How can a small helical protein cover a surface where nonpolar patches lie among charged side chains, serine hydroxyls and an exposed stretch of strand? It must bury the greasy groups while leaving the polar ones a partner or access to water. That is the problem this site on the EKC/KEOPS complex subunit Tprkb poses for a 65-residue minibinder.

Target sequence: MKVFQVNGETLALALYSDVTNAKELQDSMQAGTLEPEVAFLNASLIPDVFPLLAAAHKTIVAKSRESLTTRTLHSELVYNYSGSKHITESLKRCGISESSSYVLAARFNASPDEMKGVEKLINGKQIDLEELGVRADQAQILKQYKISSVELGVSSLADAITSRIAARDAL

Starting binder: SEIEEFEEILKLLGAALEILGEFIKSLKKSGDEDDDDLYEMLAKHYRKLEKQYKKLQKKIKKSKQ

This is the structural model for those sequences.
């Protein structure tokens, strides 16, 4: 687990492998019954931490301007990471599915006890955050974000995701 | 056309630079020195991306001469 500073607030990130209860987590997230409140993201779509931190920054800026598009900071994080204008589709594509076994948990302003609570929700193995990107699904990322080979000639996969996060509302 | 695609990519690089620059700036304002490693990682990445932005911008300019 690592904690990052994001525009005067914090984001705690914890990476899990061999997750077996993704359906339960997905159902609880959709029902709004997760306690503690937390974002679960499909970690195979995250080739590096900095695009997620850029989405978190965008989320906190939106919070400070009272301009959140979704109901919570955690749904907003997933929405921003998707780079898509379609909220429901964004949450489905970047959130976890019933078959997800490789999951990133993210909580804003988390206490240590809250992160222990998040760990209790997840039936899986916590692994080092430095392993993020090793299992990135490049083919799915290229397809989902519509990234061309010409773009990859001048920027990384992670840069291309960051561009879509930043540019969503400008396009 | 190839030039139109390069111009679209230039806009995308510019957007990435803008959000990363804003994030880096916010880390300095927080005054939290625990983030020195994050700041350095982002700054290094920003400089690399800025170099690619300028290189592509120059390539587009030459193609219009």
């Amino acid at each position: 687990m690592k904690v990052f500073q994001v525009n005067g607030e914090t984001l705690a990130l914890a990476l899990y492998s061999d997750v077996t209860n993704a359906k339960e987590l997905q159902d609880s997230m959709q029902a709004g019954t997760l306690e503690p409140e937390v974002a679960f993201l499909n970690a195979s779509l995250i080739p590096d931490v900095f695009p997620l931190l850029a989405a978190a920054h965008k989320t906190i800026v939106a919070k400070s301007r009272e301009s959140l598009t979704t109901r919570t900071l955690h749904s907003e994080l997933v929405y921003n990471y998707s780079g898509s204008k379609h909220i429901t589709e964004s949450l489905k594509r970047c959130g976890i599915s019933e078959s997800s076994s490789y999951v990133l948990a993210a909580r804003f302003n988390a206490s240590p006890d809250e992160m222990k609570g998040v760990e209790k929700l997840i039936n899986g193995k916590q692994i080092d955050l430095e392993e993020l990107g090793v299992r990135a699904d490049q083919a799915q990322i290229l397809k989902q974000y519509k990234i061309s080979s010409v773009e990859l000639g001048v920027s990384s996969l992670a840069d291309a995701i960051t561009s879509r996060i930043a540019a969503r509302d400008a396009l | 056309s190839e030039i139109e695609e390069f111009e679209e990519i230039l806009k995308l690089l510019g957007a990435a630079l803008e959000i990363l620059g804003e994030f880096i700036k916010s880390l300095k304002k927080s005054g939290d020195e625990d983030d020195d490693d994050l700041y350095e990682m982002l700054a290094k990445h920003y400089r690399k991306l800025e170099k690619q932005y300028k290189k592509l911008q120059k390539k587009i300019k030459k193609s219009k001469q």

Every structure and binding outcome described here is computed, not measured. Each mutant is built on and compared with the template, meaning the best design so far, initially the starting binder. Substitutions are always in the binder, which has two helices joined by a loop.

## Mutant 1

Q: Glu5 in helix 1 hydrogen-bonds to target Ser148 and touches Val150; Gln52 in helix 2 rests against target Val154. What do Glu5→Gln and Gln52→Val do?

A: Predicted binding is about the same, and the template stays. The Ser148 hydrogen bond goes, but both new side chains still meet their target valines, suggesting that this bond matters little.

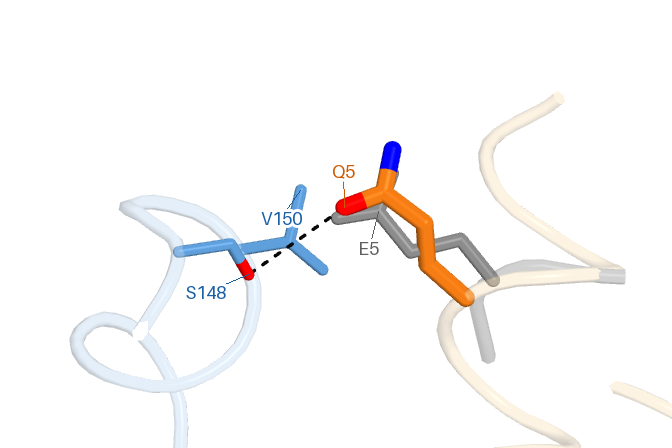
Glu5→Gln, with the old side chain gray, the new one orange, and target Ser148 and Val150 blue. Only one of the repeated predictions is pictured each time, with dashes for its possible hydrogen bonds; the description keeps to bonds found in a majority of the models.

## Mutant 2

Q: Along helix 1, Glu5 meets target Ser148 and Val150, Ile9 target Val150 and Glu151, and Ser26 target Asn7, while Glu22 grazes target His57. What follows from Glu5→Lys, Ile9→Tyr, Glu22→Ala and Ser26→Thr?

A: A large predicted loss. The binder cannot be placed reliably, so there are no contacts to explain it.

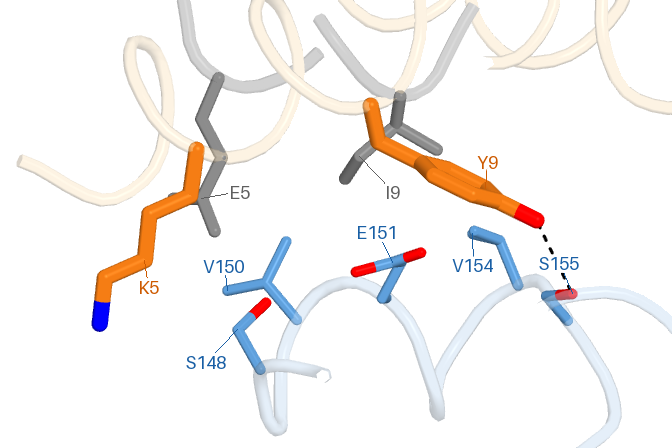
Ile9→Tyr and Glu5→Lys, with target Ser148, Val150 and Glu151.

## Mutant 3

Q: In helix 1, Leu13 only brushes target Val154, Ser155 and Ser163, while Phe23 lies against target Val6, Leu53 and His57. How do Leu13→Tyr and Phe23→Trp fare?

A: The modelled interface improves, and this mutant becomes the template. The binder shifts, with Tyr13 hydrogen-bonding to target Glu151 and Trp23 lying against target Ala54, His57, Lys58 and Ala166. Tyrosine's hydroxyl reaches a polar partner, and the broad indole spans two target helices. Either or both could account for the gain.

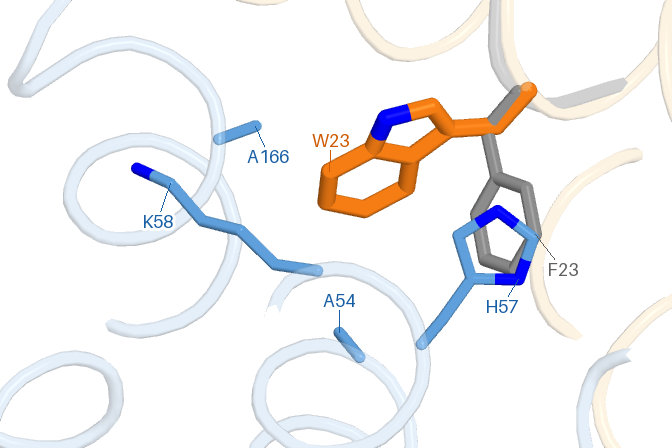
Phe23→Trp beside target Ala54, His57, Lys58 and Ala166, with the old binder laid onto the new pose.

## Mutant 4

Q: Trp23 occupies that patch, and Leu20 touches target Ala166. In helix 2, Leu42 grazes target Phe50, while His45 touches Phe50 and hydrogen-bonds to target Asp159. What of Leu20→Trp, Trp23→Gln, Leu42→Phe and His45→Asn?

A: The modelled interface deteriorates. Trp20 and Phe42 both reach target Phe50, but Gln23 keeps only target His57, now through a hydrogen bond, and Asn45 loses target Asp159. Aromatic rings added nearby may be unable to replace the indole at position 23.

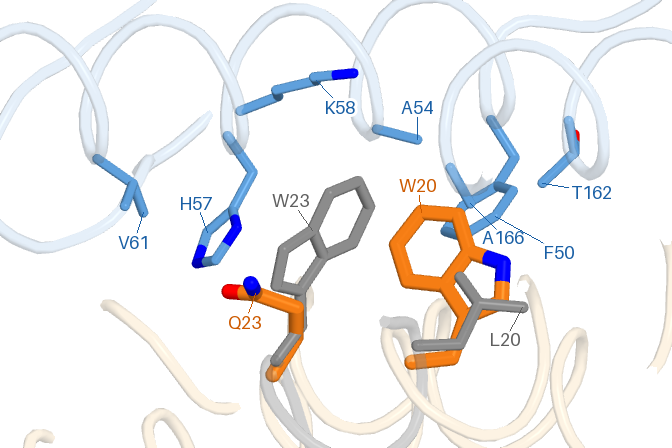
Trp23→Gln and Leu20→Trp, with target Phe50, His57, Thr162 and Ala166.

## Mutant 5

Q: Ile9 touches target Val150 and Glu151, loop residue Asp35 skims target Gln5, Met41 covers target Phe50 and Leu53, and His45 bonds to target Asp159. What happens with Ile9→Tyr, Asp35→Gln, Met41→Val and His45→Leu?

A: The predicted loss is large. Tyr9 gains hydrogen bonds to target Ser148, but the shorter Val41 loses target Leu53, and Leu45 puts hydrocarbon against target Asp159. Covering a carboxylate without a polar partner is plausibly costly. Tyr9, shared with mutant 2, is also suspect.

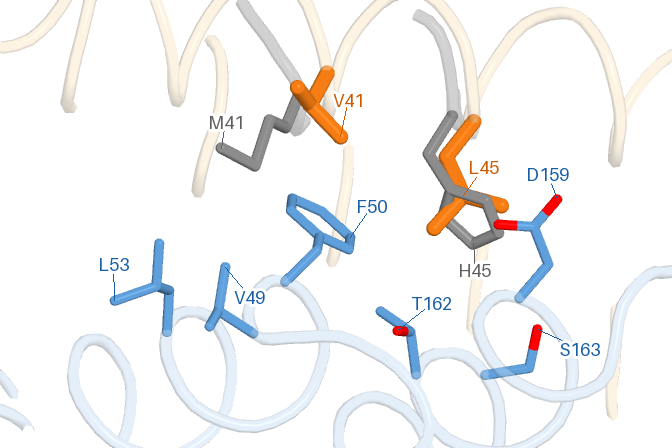
His45→Leu and Met41→Val, with target Phe50, Leu53 and Asp159.

## Mutant 6

Q: Glu2 has no lasting contact, Glu5 now only grazes target Ser148 and Val150, Leu12 touches target Arg164, and Met41 covers target Phe50 and Leu53. What do Glu2→Pro, Glu5→His, Leu12→Lys and Met41→Ile bring?

A: They bring a predicted loss, and the binder shifts. His5 hydrogen-bonds to target Ser148, but Lys12 sets a positive side chain against target Arg164. Ile41, like valine, misses target Leu53, so methionine's reach may matter.

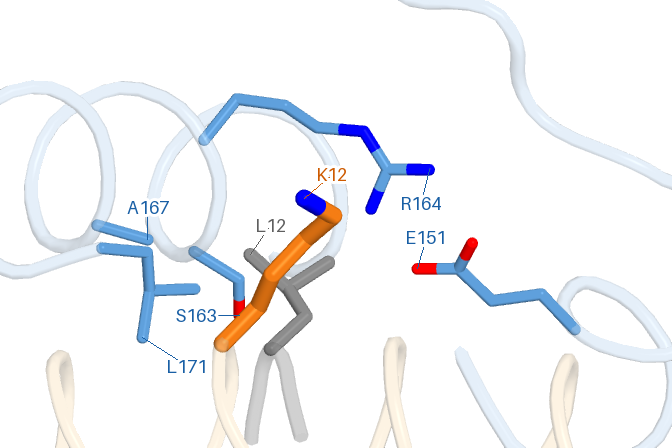
Leu12→Lys, with target Ser163, Arg164 and Ala167.

## Mutant 7

Q: Phe6 touches target Val150, and Asp35 skims target Gln5. Target Asp159 takes a hydrogen bond from binder His45 and a salt bridge from binder Lys48. How do Phe6→Tyr, Asp35→His, His45→Lys and Lys48→Glu fare?

A: The result is a predicted gain, and all four enter the template. The local contacts do not explain it: Tyr6 and His35 keep the old partners, Lys45 touches only target Phe50, and Glu48 puts a like charge near target Asp159. Elsewhere, Leu12 and Tyr13 gain contact with target Ser163, and Tyr13 with target Ser155, so helix 1 may sit more snugly.

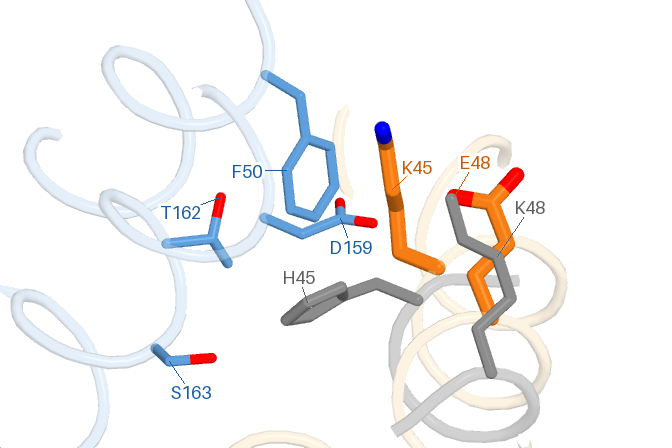
His45→Lys and Lys48→Glu, with target Phe50 and Asp159.

## Mutant 8

Q: Loop residue Asp34 has no regular partner, while Gln52 now hydrogen-bonds to target Ser155 and Asp159. What is the effect of Asp34→Glu and Gln52→Glu?

A: The prediction hardly moves, so the template is kept. Glu34 stays free, and Glu52 retains the bond to target Ser155 while placing its charge near Asp159. Water may screen that repulsion.

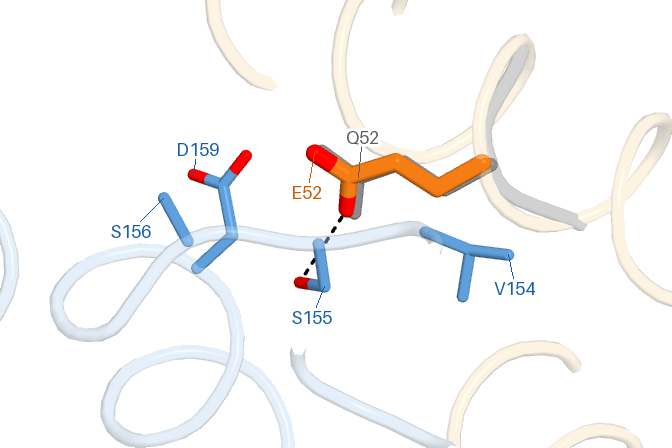
Gln52→Glu, with target Ser155 and Asp159.

## Mutant 9

Q: Lys11 and Ala15 touch target Leu171, Ile19 lies on target Ala166 and Ala170, and Gln52 bonds to target Ser155 and Asp159. What results from Lys11→Tyr, Ala15→Ser, Ile19→Lys and Gln52→Arg?

A: The modelled interface holds level, and nothing is carried forward. Arg52 forms a salt bridge with target Asp159, while Ser15 makes only glancing contact and Lys19 loses target Ala170. These effects may cancel, or each may be small.

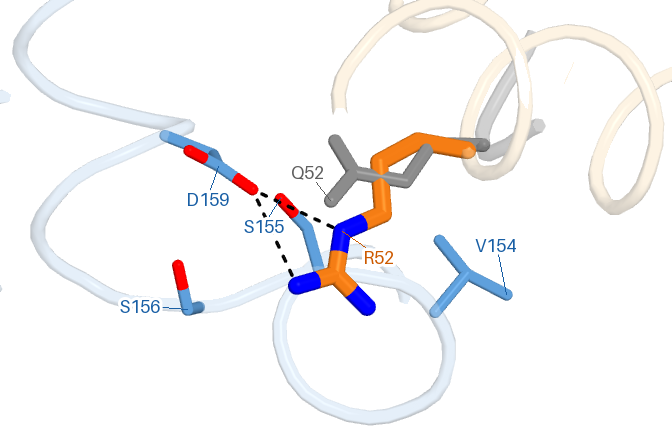
Gln52→Arg, with target Ser155 and Asp159.

## Mutant 10

Q: Leu12 rests on target Ser163 and Arg164, Tyr13 hydrogen-bonds to target Glu151 and Ser155, His35 skims target Gln5, and Lys45 touches target Phe50. What of Leu12→Ser, Tyr13→Leu, His35→Asp and Lys45→Arg?

A: The modelled interface deteriorates sharply. Ser12 and Leu13 scarcely reach the target, and the tyrosine's hydrogen bonds vanish. Losing this patch probably outweighs the salt bridges Arg45 makes with target Asp48 and Asp159.

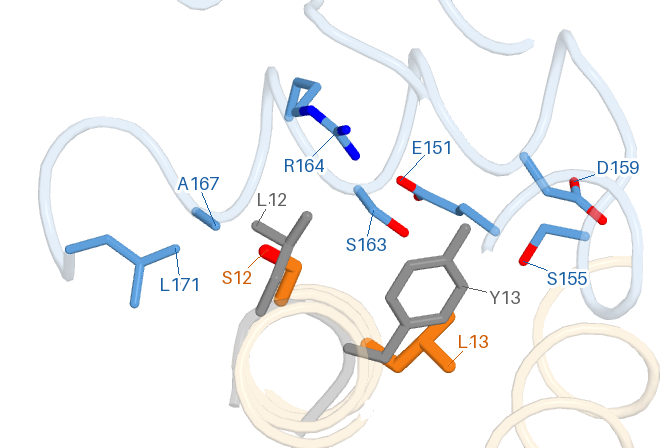
Tyr13→Leu and Leu12→Ser, with target Glu151, Ser155, Ser163 and Arg164.

## Mutant 11

Q: Neither Glu8 in helix 1 nor Lys54 in helix 2 consistently touches the target. What do Glu8→Arg and Lys54→Asn do?

A: There is no appreciable predicted change, and the template stands. Asn54 remains out of contact. Arg8 approaches the like charge of target Arg164, presumably with enough water around it to soften the cost.

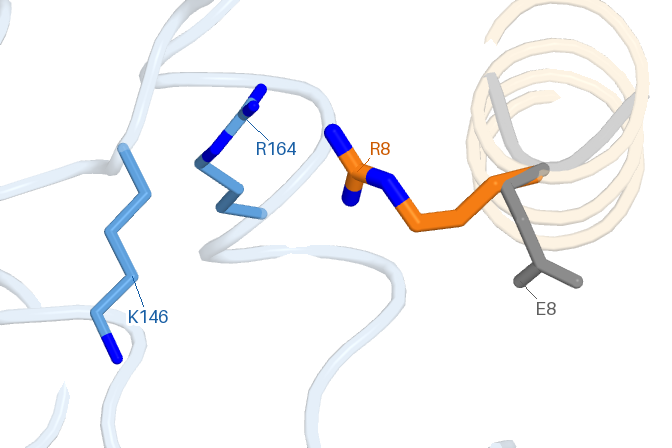
Glu8→Arg, with target Lys146 and Arg164.

## Mutant 12

Q: In helix 2, Leu38 nestles against target Phe50, Leu53 and His57, and Leu49 touches target Asp159. How do Leu38→Met and Leu49→Ile compare?

A: They are predicted to do about as well and are not adopted. Both keep their partners, and Met38 adds target Val6. Nonpolar side chains of similar size seem interchangeable here.

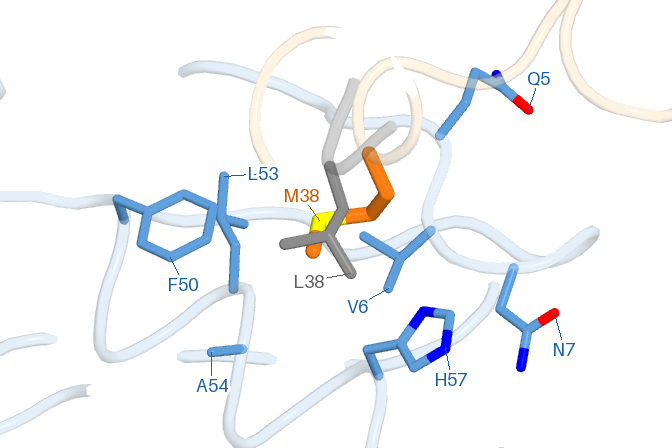
Leu38→Met, with target Val6, Phe50, Leu53 and His57.

## Mutant 13

Q: Leu20 grazes target Ala166. Asp37, early in helix 2, touches target Phe4 and hydrogen-bonds to the backbone of target Gln5 through both backbone and side chain. What follows from Leu20→Asn and Asp37→Ile?

A: A large predicted loss follows. Ile37 leaves the target strand, and neighbouring Asp36 loses target Val6 and Asn7. Isoleucine's side chain cannot hydrogen-bond, which may release this segment. Asn20 still grazes target Ala166, but its polarity could also disturb the binder's own packing.

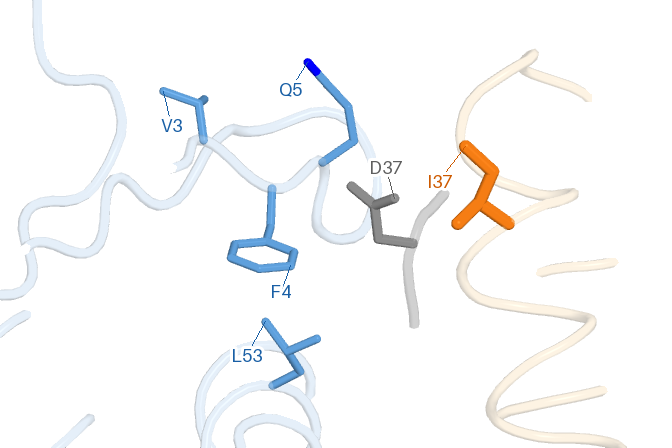
Asp37→Ile, with target Phe4 and Gln5.

## Mutant 14

Q: Tyr6 lies on target Val150, and loop residue Asp36 touches target Val6 and bonds to the backbone of target Asn7. What happens with Tyr6→Ala and Asp36→Asn?

A: Predicted binding stays level, leaving the template in place. Asn36 still hydrogen-bonds to target Asn7. Ala6 hardly reaches target Val150, but binder Glu2 now does, perhaps compensating.

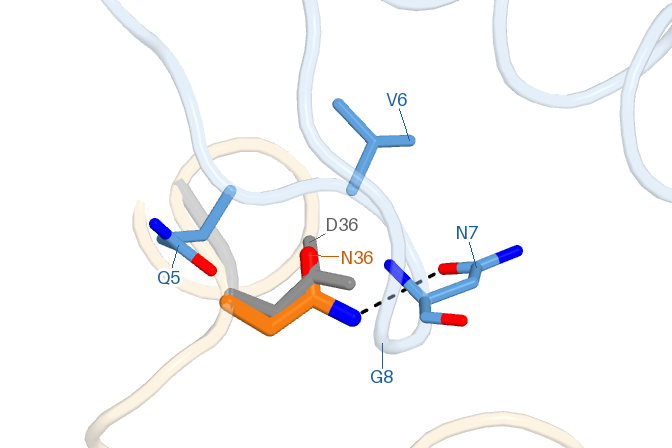
Asp36→Asn, with target Val6 and Asn7.

## Mutant 15

Q: Lys11 touches target Leu171, and Trp23 spans target Ala54, His57, Lys58 and Ala166. What do Lys11→Met and Trp23→Arg produce?

A: The modelled interface deteriorates severely, and no dependable binding arrangement emerges. Since position 11 accepts tyrosine in mutant 9, Arg23 is the likelier cause: it removes the aromatic surface and could bring positive charge near target Lys58.

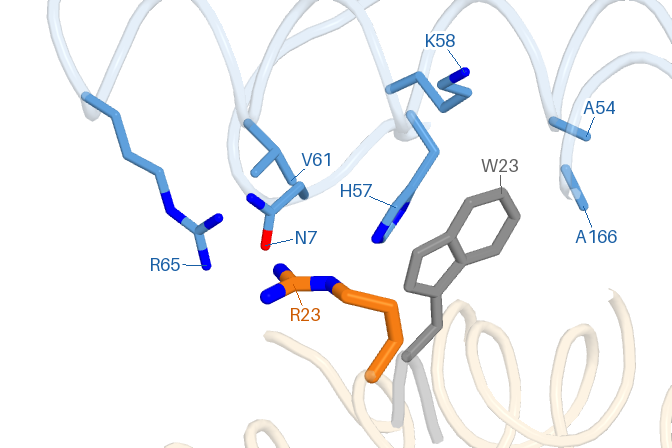
Trp23→Arg, with target Ala54, His57, Lys58 and Ala166.

## Mutant 16

Q: Around the loop, Leu27 touches target Asn7 and His57, Asp32 skims target Gly8, Asp36 meets target Val6 and Asn7, and Leu38 covers target Phe50, Leu53 and His57. What of Leu27→Val, Asp32→Ala, Asp36→Ser and Leu38→Thr?

A: Neither a gain nor a loss is predicted, and the template remains. The smaller side chains give up most of those contacts, but Thr38 keeps target Leu53 and hydrogen-bonds to the backbone of target Gln5. Trp23 trades target Lys58 and Ala166 for Asn7 and Phe50. This rearrangement may make up the difference.

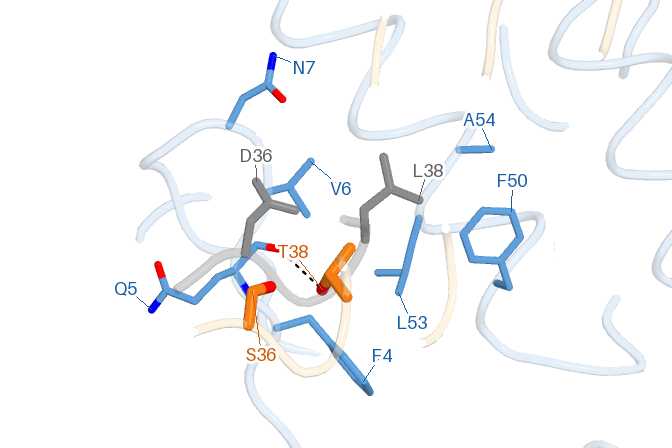
Leu38→Thr and Asp36→Ser, with target Gln5, Asn7 and Leu53.

## Mutant 17

Q: Tyr6 contacts target Val150, Leu12 target Ser163 and Arg164, Lys45 target Phe50, and Leu49 target Asp159. How do Tyr6→Gln, Leu12→Phe, Lys45→Arg and Leu49→Phe fare?

A: They give a predicted loss. Both phenylalanines broaden their contacts, and Arg45 pairs with target Asp159, but the binder shifts and Tyr13 loses target Glu151 and Ser163. The added bulk may lever the tyrosine out of place.

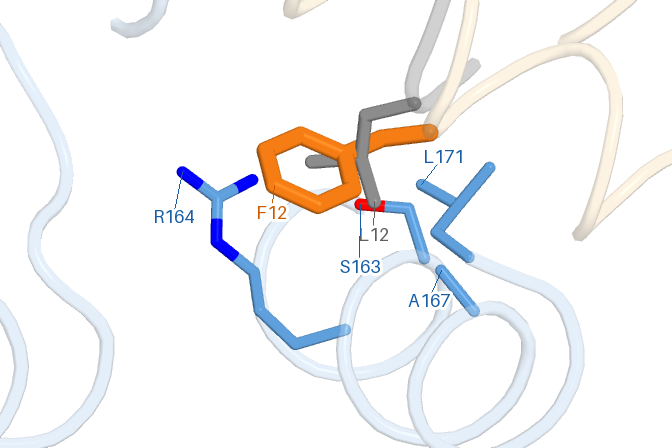
Leu12→Phe, with target Arg164, Ala167 and Leu171.

## Mutant 18

Q: Ile19 meets target Ala166 and Ala170, Asp36 target Val6 and Asn7, Lys45 target Phe50, and Lys59 target Val154. What results from Ile19→Trp, Asp36→Tyr, Lys45→Arg and Lys59→Ile?

A: The prediction is essentially a tie, so none is kept. Trp19 takes over the patch of target Ala54, His57, Lys58 and Ala166, while Trp23 moves toward target Asn7 and Phe50. Arg45 forms a salt bridge with target Asp159, but Tyr36 and Ile59 largely disengage. Contacts seem to be redistributed without net benefit.

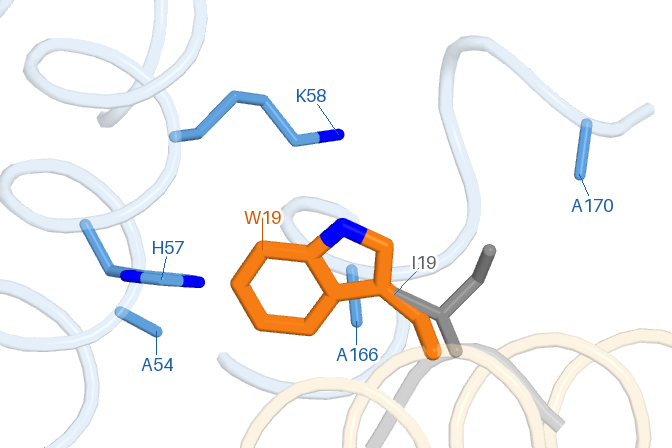
Ile19→Trp, with target Ala54, His57, Lys58 and Ala166.

## Mutant 19

Q: Leu38 sits against target Phe50, Leu53 and His57, and Leu49 against target Asp159. What do Leu38→Glu and Leu49→Arg do?

A: The modelled interface deteriorates, and the binder docks differently. Glu38 pairs with target Lys2 near the like charge of target Glu130, while Arg49 pairs with target Asp48 and Asp159. Position 38 accepts methionine and threonine, so the cost of burying a charge may be what drives it from its patch.

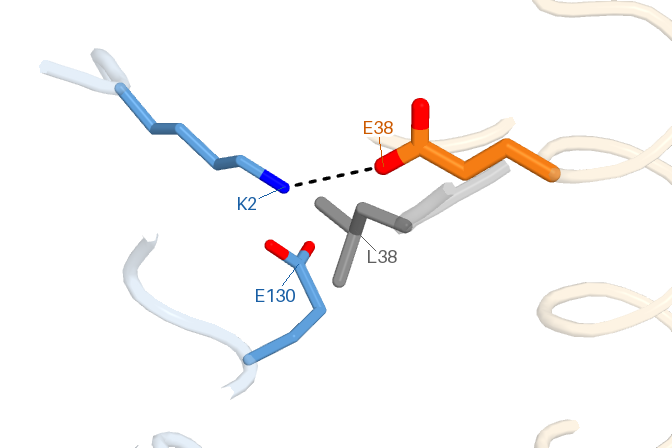
Leu38→Glu beside target Lys2 and Glu130, with the old binder laid onto the new pose.

## What the target wants

The best design is mutant 7, a large predicted gain over the start. It combines Leu13→Tyr and Phe23→Trp with Phe6→Tyr, Asp35→His, His45→Lys and Lys48→Glu.

Final binder: SEIEEYEEILKLYGAALEILGEWIKSLKKSGDEDHDDLYEMLAKKYRELEKQYKKLQKKIKKSKQ

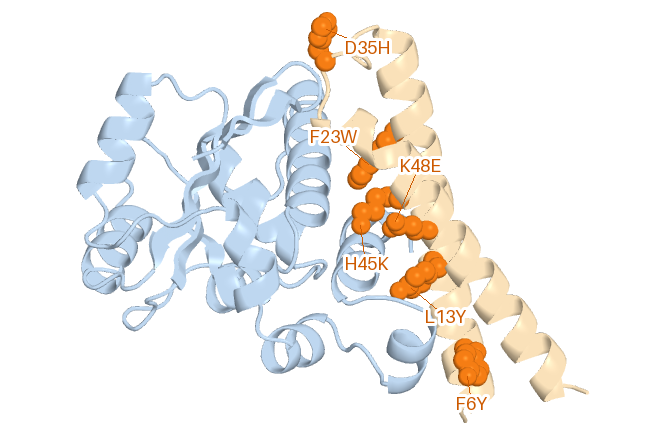
The final complex, with the target pale blue, the binder pale orange, and side chains that differ from the start as orange spheres.

Because substitutions come in groups, the role of each position is an inference. On helix 1, the predictions favor a large aromatic at 23 against target Ala54 and His57, and a tyrosine at 13 that reaches target Glu151 and Ser155. Medium-sized aliphatic residues at 9 and 12 support them.

On helix 2, they favor a hydrogen-bonding aspartate at 37 beside the target strand, an uncharged residue at 38, and a long nonpolar one at 41 over target Phe50 and Leu53. Lysine suits 45, and leucine or isoleucine suits 49. Binder positions 6, 19, 36 and 52 tolerate varied chemistry.

The predictions disfavor glutamine or arginine at 23, tyrosine at 9, disturbing the pair at 12 and 13, branched replacements at 37 or 41, and charge at 38. They also give little reason to chase salt bridges with target Asp159: no mutant that adds one improves the modelled interface.